Nanobody variants against a pyridoxamine 5'-phosphate oxidase domain protein

The target is a bacterial protein containing a pyridoxamine 5'-phosphate oxidase N-terminal domain. The site combines a helical stretch with neighboring loops, and the binder is a 116-residue nanobody.

Target sequence: MTDIHAKALSLLNERFGKDSLISLATLDGKRPSVRIVNSYYENGSFYTITYSQSNKIKEIHNNPEVALCGEWFSGHGFAEDLGYILDSKNMNLMSKLTDVFSSWYHNGHIDETDPNTCLLQIKLTDCVLFSNGTKYEIDF

Starting binder sequence: EVQLVESGGGLVQPGRSLTLSCAASGFTVSSRLMGWYRQAPGKQRELVAAIGSKSTYYADSVKGRFTISRDNAKNSIYLQMNSLRPEDTALYYCAAMPSKDTKNYWGQGTQVTVSS

Numbering runs sequentially along each chain, with no antibody scheme applied. On the target, S88, M91, N92, M94, S95, T98 and D99 lie in helices, while Y84, L86, H106, D111, E112, T113 and P115 lie in loops. At the start, binder L33, L47, S55 and Y57 face the loops, Y37 and R45 sit around target L86 and S88, and CDR3 runs along the helical stretch.

All structures and outcomes here are computed predictions, with no measurements behind them. Each step makes one substitution in the current lead, the best binder so far, beginning with the starting sequence.

Step 1. Y57F versus the current lead: predicted to be far worse. In CDR2, Y57 rests against target Y84, T113 and P115. Phenylalanine keeps the ring and drops only the hydroxyl, yet the variant cannot be placed reliably on the target. The polar tip may matter, but the tyrosine's contacts do not explain so large a loss.

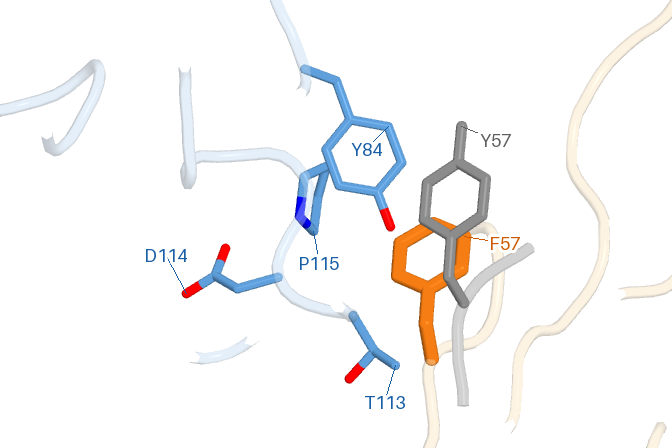
Y57F is shown with target Y84, T113, D114 and P115, with the old side chain in gray, the new one in orange and target residues in blue. Throughout, dashed lines are the polar contacts of just the one model drawn; the description keeps to bonds found in a majority of the models.

Step 2. Modelling L33M against the target places it far below the current lead. L33, in CDR1, lies against target L86 and E112, and with methionine no dependable complex emerges. Both residues are hydrophobic, so the shorter, branched shape of leucine may be what suits this spot.

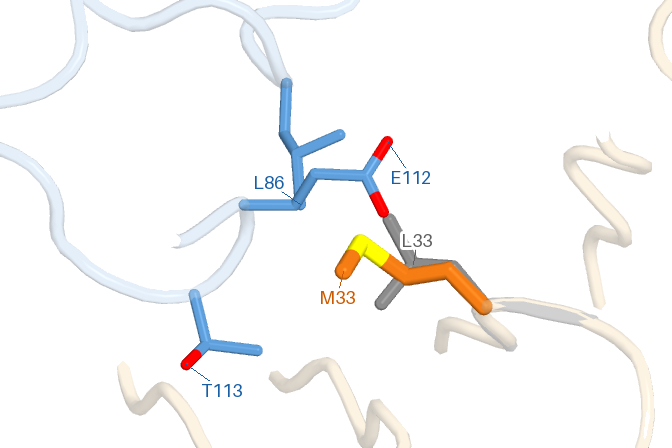
L33M is laid onto the earlier design's pose beside target L86, E112 and T113.

Step 3. L33H, compared with the current lead, produces much looser predicted binding. The leucine that meets target L86 and E112 becomes a flat, polar ring, and the binder's position becomes uncertain. Histidine is probably a poor partner for the nonpolar side chain of target L86.

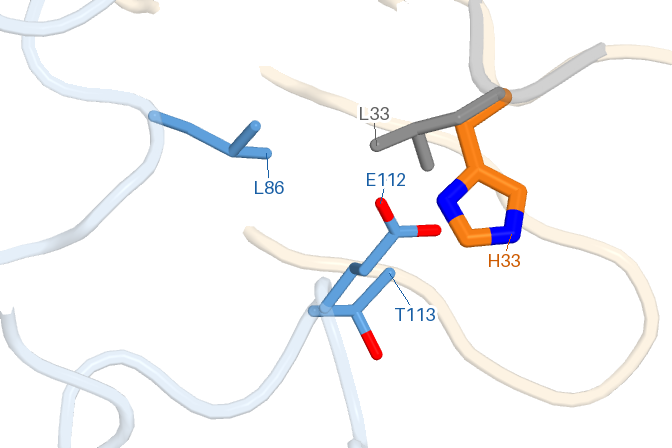
L33H is overlaid on the earlier pose with target L86, E112 and T113.

Step 4. N104P versus the current lead: predicted to be far better. This CDR3 position leans on target M91 both before and after, and binder S55 gains close contact with target T113. Proline offers the methionine a nonpolar ring in place of a polar amide, and it also restricts the backbone, which may steady the loop. Either effect could contribute. N104P is carried forward.

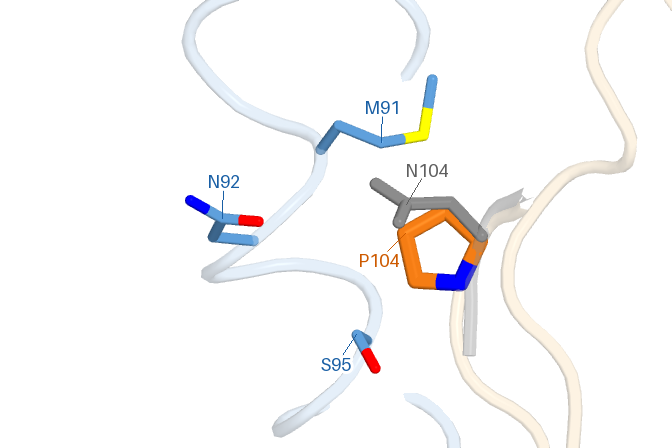
N104P is shown with target M91, N92 and S95.

Step 5. The prediction for G52L puts it far below the current lead. G52, in CDR2, only grazes target T113, and leucine merely brushes E112 and T113. Binder T102 gains a backbone hydrogen bond to target S95, but binder S55 loses its hydrogen bond to T113 and binder K100 leaves target S102. The added bulk seems to shift the binder without forming a useful contact of its own.

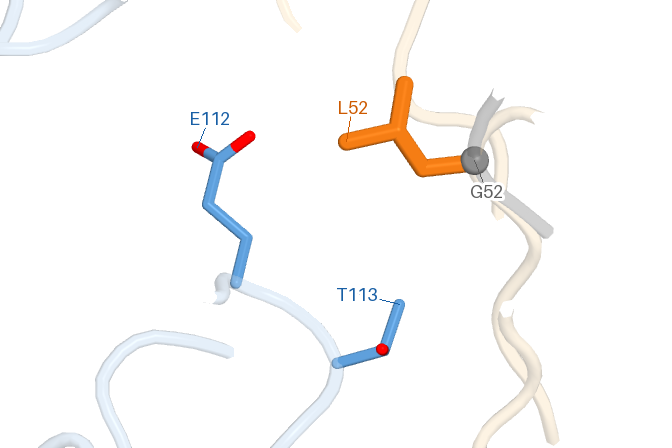
G52L is shown with target E112 and T113.

Step 6. S55L is expected to bind much more loosely than the current lead. S55, also in CDR2, sits against target T113 and hydrogen-bonds to it. Leucine is larger and has no hydroxyl to make that bond, which may explain why the variant has no well-defined binding position.

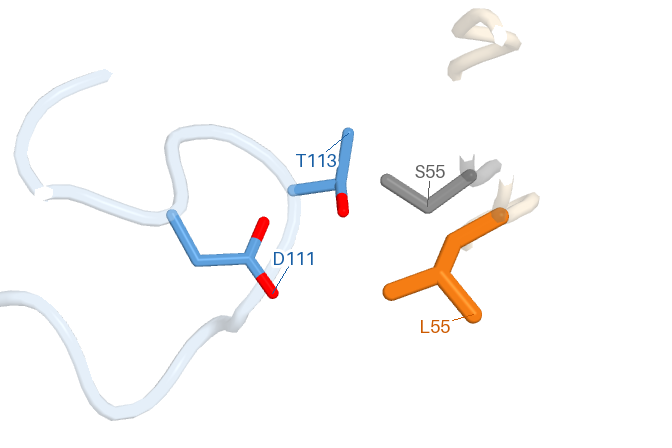
S55L is shown with target D111 and T113.

Step 7. G52Q versus the current lead: computed to be far worse. Where glycine skims target T113, glutamine makes only marginal contact with E112 and T113. Again binder T102 gains a backbone bond to target S95 while binder S55 loses its bond to T113. A polar and a nonpolar side chain cause much the same disturbance, suggesting that size is the problem.

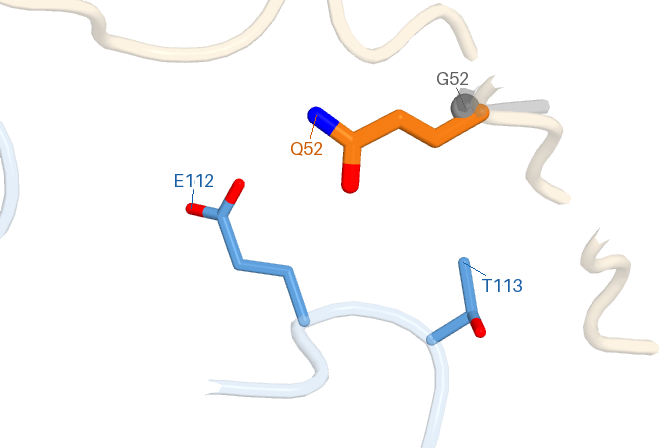
G52Q is shown beside target E112 and T113.

Step 8. Modelling places L33F far below the current lead. Leucine's packing against target L86 and E112 gives way to a complex too uncertain to interpret. Phenylalanine is hydrophobic but broad and rigid, so the result supports the idea that shape matters here.

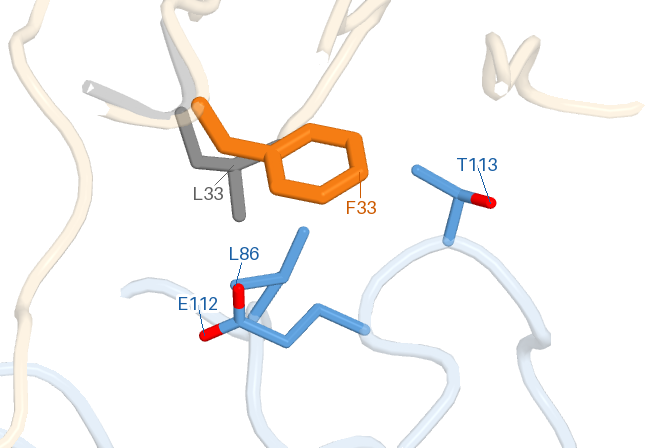
L33F is superimposed on the earlier pose with target L86, E112 and T113.

Step 9. S55R, compared with the current lead, gives looser predicted binding. Arginine gives up the serine's hydrogen bond and packing with target T113 and forms a salt bridge with target D111. The cost is smaller than with leucine, but the charge pair apparently does not make up for the close fit of a small hydroxyl side chain.

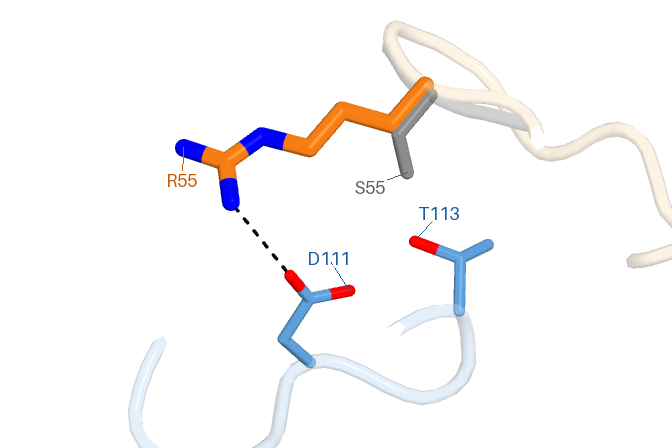
S55R is shown beside target D111 and T113.

Step 10. D101G versus the current lead: predicted to be better. D101, in CDR3, holds a negative charge near target D99, which is also negative. Glycine removes that charge and makes backbone hydrogen bonds to target S95 and T98, while binder T102 adds another to S95. Binder Y37 and M97 lose their packing on target M91, as does binder K100 on target S102. Less repulsion and a closer backbone approach probably outweigh those losses. The lead is now N104P+D101G.

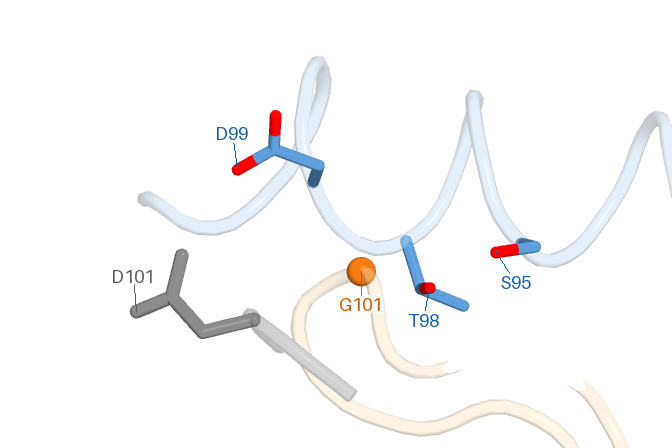
D101G is shown with target S95, T98 and D99.

Step 11. The prediction for S99R leaves it about level with the current lead. In CDR3, S99 has only glancing contact with target T98 and H106. Arginine lies against H106 and hydrogen-bonds to it, but the added contacts bring no clear benefit, and S99 stays.

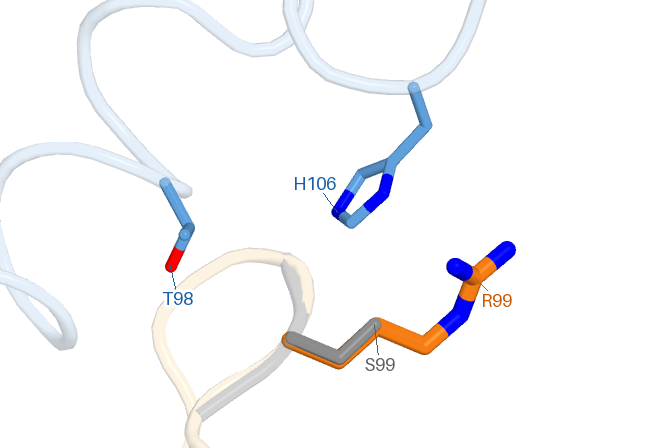
S99R is shown with target T98 and H106.

Step 12. S99T produces predicted binding roughly equivalent to that of the current lead. Threonine also turns the serine's light contact into a hydrogen bond with target H106. Two very different side chains make this bond without moving the ranking, so the position appears tolerant. The substitution is not kept.

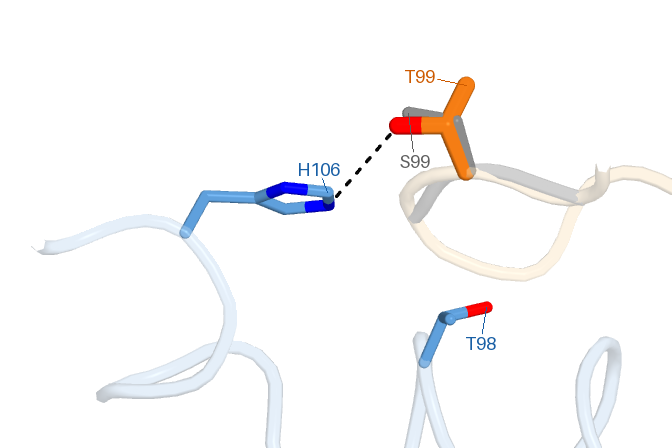
S99T is shown beside target T98 and H106.

Step 13. L33N versus the current lead: predicted to be far worse. Asparagine is close to leucine in size, but it brings a polar amide to the spot that meets target L86 and E112, and no trustworthy binding arrangement results. Taken with the other replacements, this suggests that the position needs both leucine's shape and its nonpolar surface.

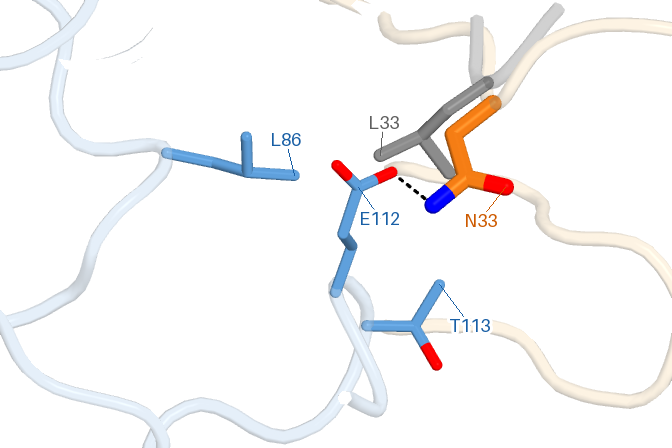
L33N is laid onto the earlier pose with target L86, E112 and T113.

Step 14. Modelling K103G against the target places it above the current lead. K103, in CDR3, scarcely reaches target S95. Glycine bonds to S95 through its backbone, while binder T102 loses its own backbone bond to that residue. This exchange alone does not explain the gain, though glycine's flexibility may let the loop meet the helix with less strain. The lead becomes N104P+D101G+K103G.

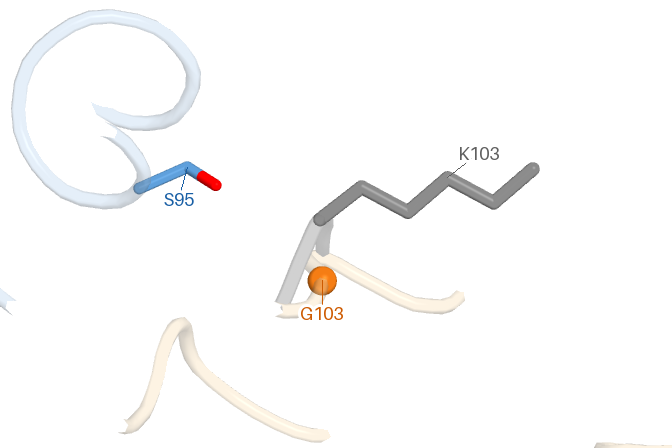
K103G is shown with target S95.

Step 15. G52E is expected to bind far more loosely than the current lead. Glycine lies just within reach of target T113, whereas the glutamate variant cannot be positioned with confidence. Crowding is the likely cause, as with leucine and glutamine, and a negative charge near target E112 may add to it.

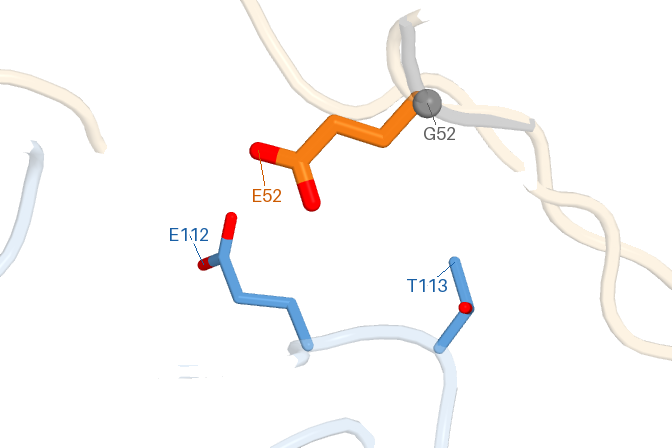
G52E is overlaid on the earlier pose with target E112 and T113.

Step 16. Y57G versus the current lead: computed to be far worse. Without the ring, packing on target Y84, T113 and P115 shrinks to a faint contact with T113. Binder L33 and L47 also come away from target L86, and binder K100 loses a backbone hydrogen bond to target H106. Binder Y37 and M97 regain target M91, and binder G101 bonds to the backbone of target S95, but these gains on the helix seem unable to replace the hold on the loops.

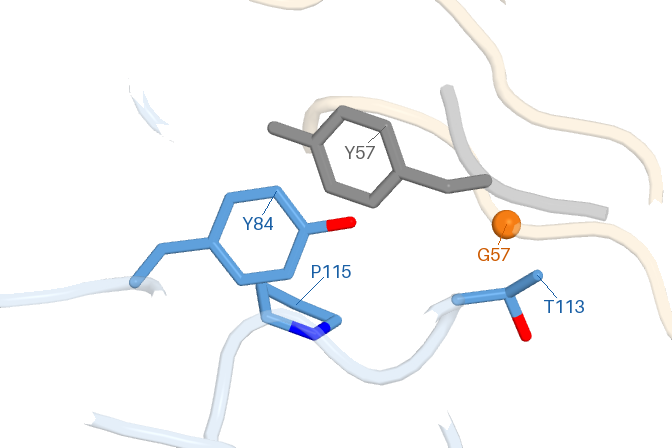
Y57G is shown with target Y84, T113 and P115.

The best design in the series is N104P+D101G+K103G. It is predicted to bind far better than the start, and its interface is modelled with confidence.

Final binder sequence: EVQLVESGGGLVQPGRSLTLSCAASGFTVSSRLMGWYRQAPGKQRELVAAIGSKSTYYADSVKGRFTISRDNAKNSIYLQMNSLRPEDTALYYCAAMPSKGTGPYWGQGTQVTVSS

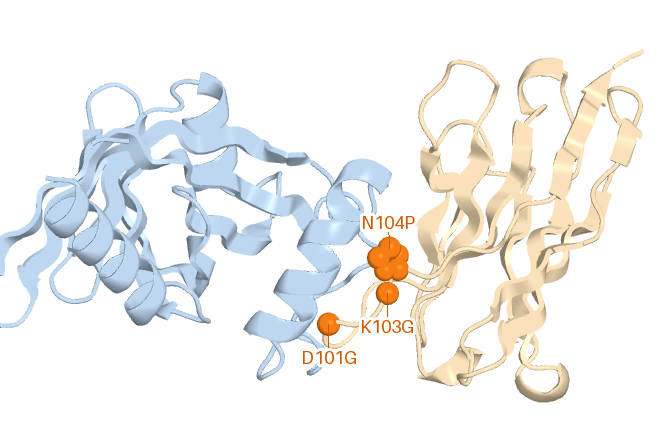
The final complex is shown with the target in pale blue, the binder in pale orange and the side chains that differ from the start as orange spheres.

Against the target's loops, the predictions favor a precise fit. They prefer binder L33 on target L86 and E112, the small hydroxyl side chain of S55 bonded to target T113, and the whole tyrosine at 57 on target Y84, T113 and P115, with glycine at 52 apparently leaving room. In the framework, L47 covers target Y84 and L86, Y37 bonds to the L86 backbone, and the R45 backbone bonds to target S88, although no substitution tests these positions.

Against the helix, the predictions favor a CDR3 that makes its hydrogen bonds through the backbone. Glycine at 101 reaches target S95 and T98, glycine at 103 reaches S95, and proline at 104 rests on target M91. Binder M97, P98 and K100, also untested, complete this side, while position 99 accepts serine, threonine or arginine about equally. The predictions argue against an acidic residue near target D99, added bulk at binder position 52, trading the S55 hydrogen bond for a longer side chain, and even conservative replacements of L33 or Y57.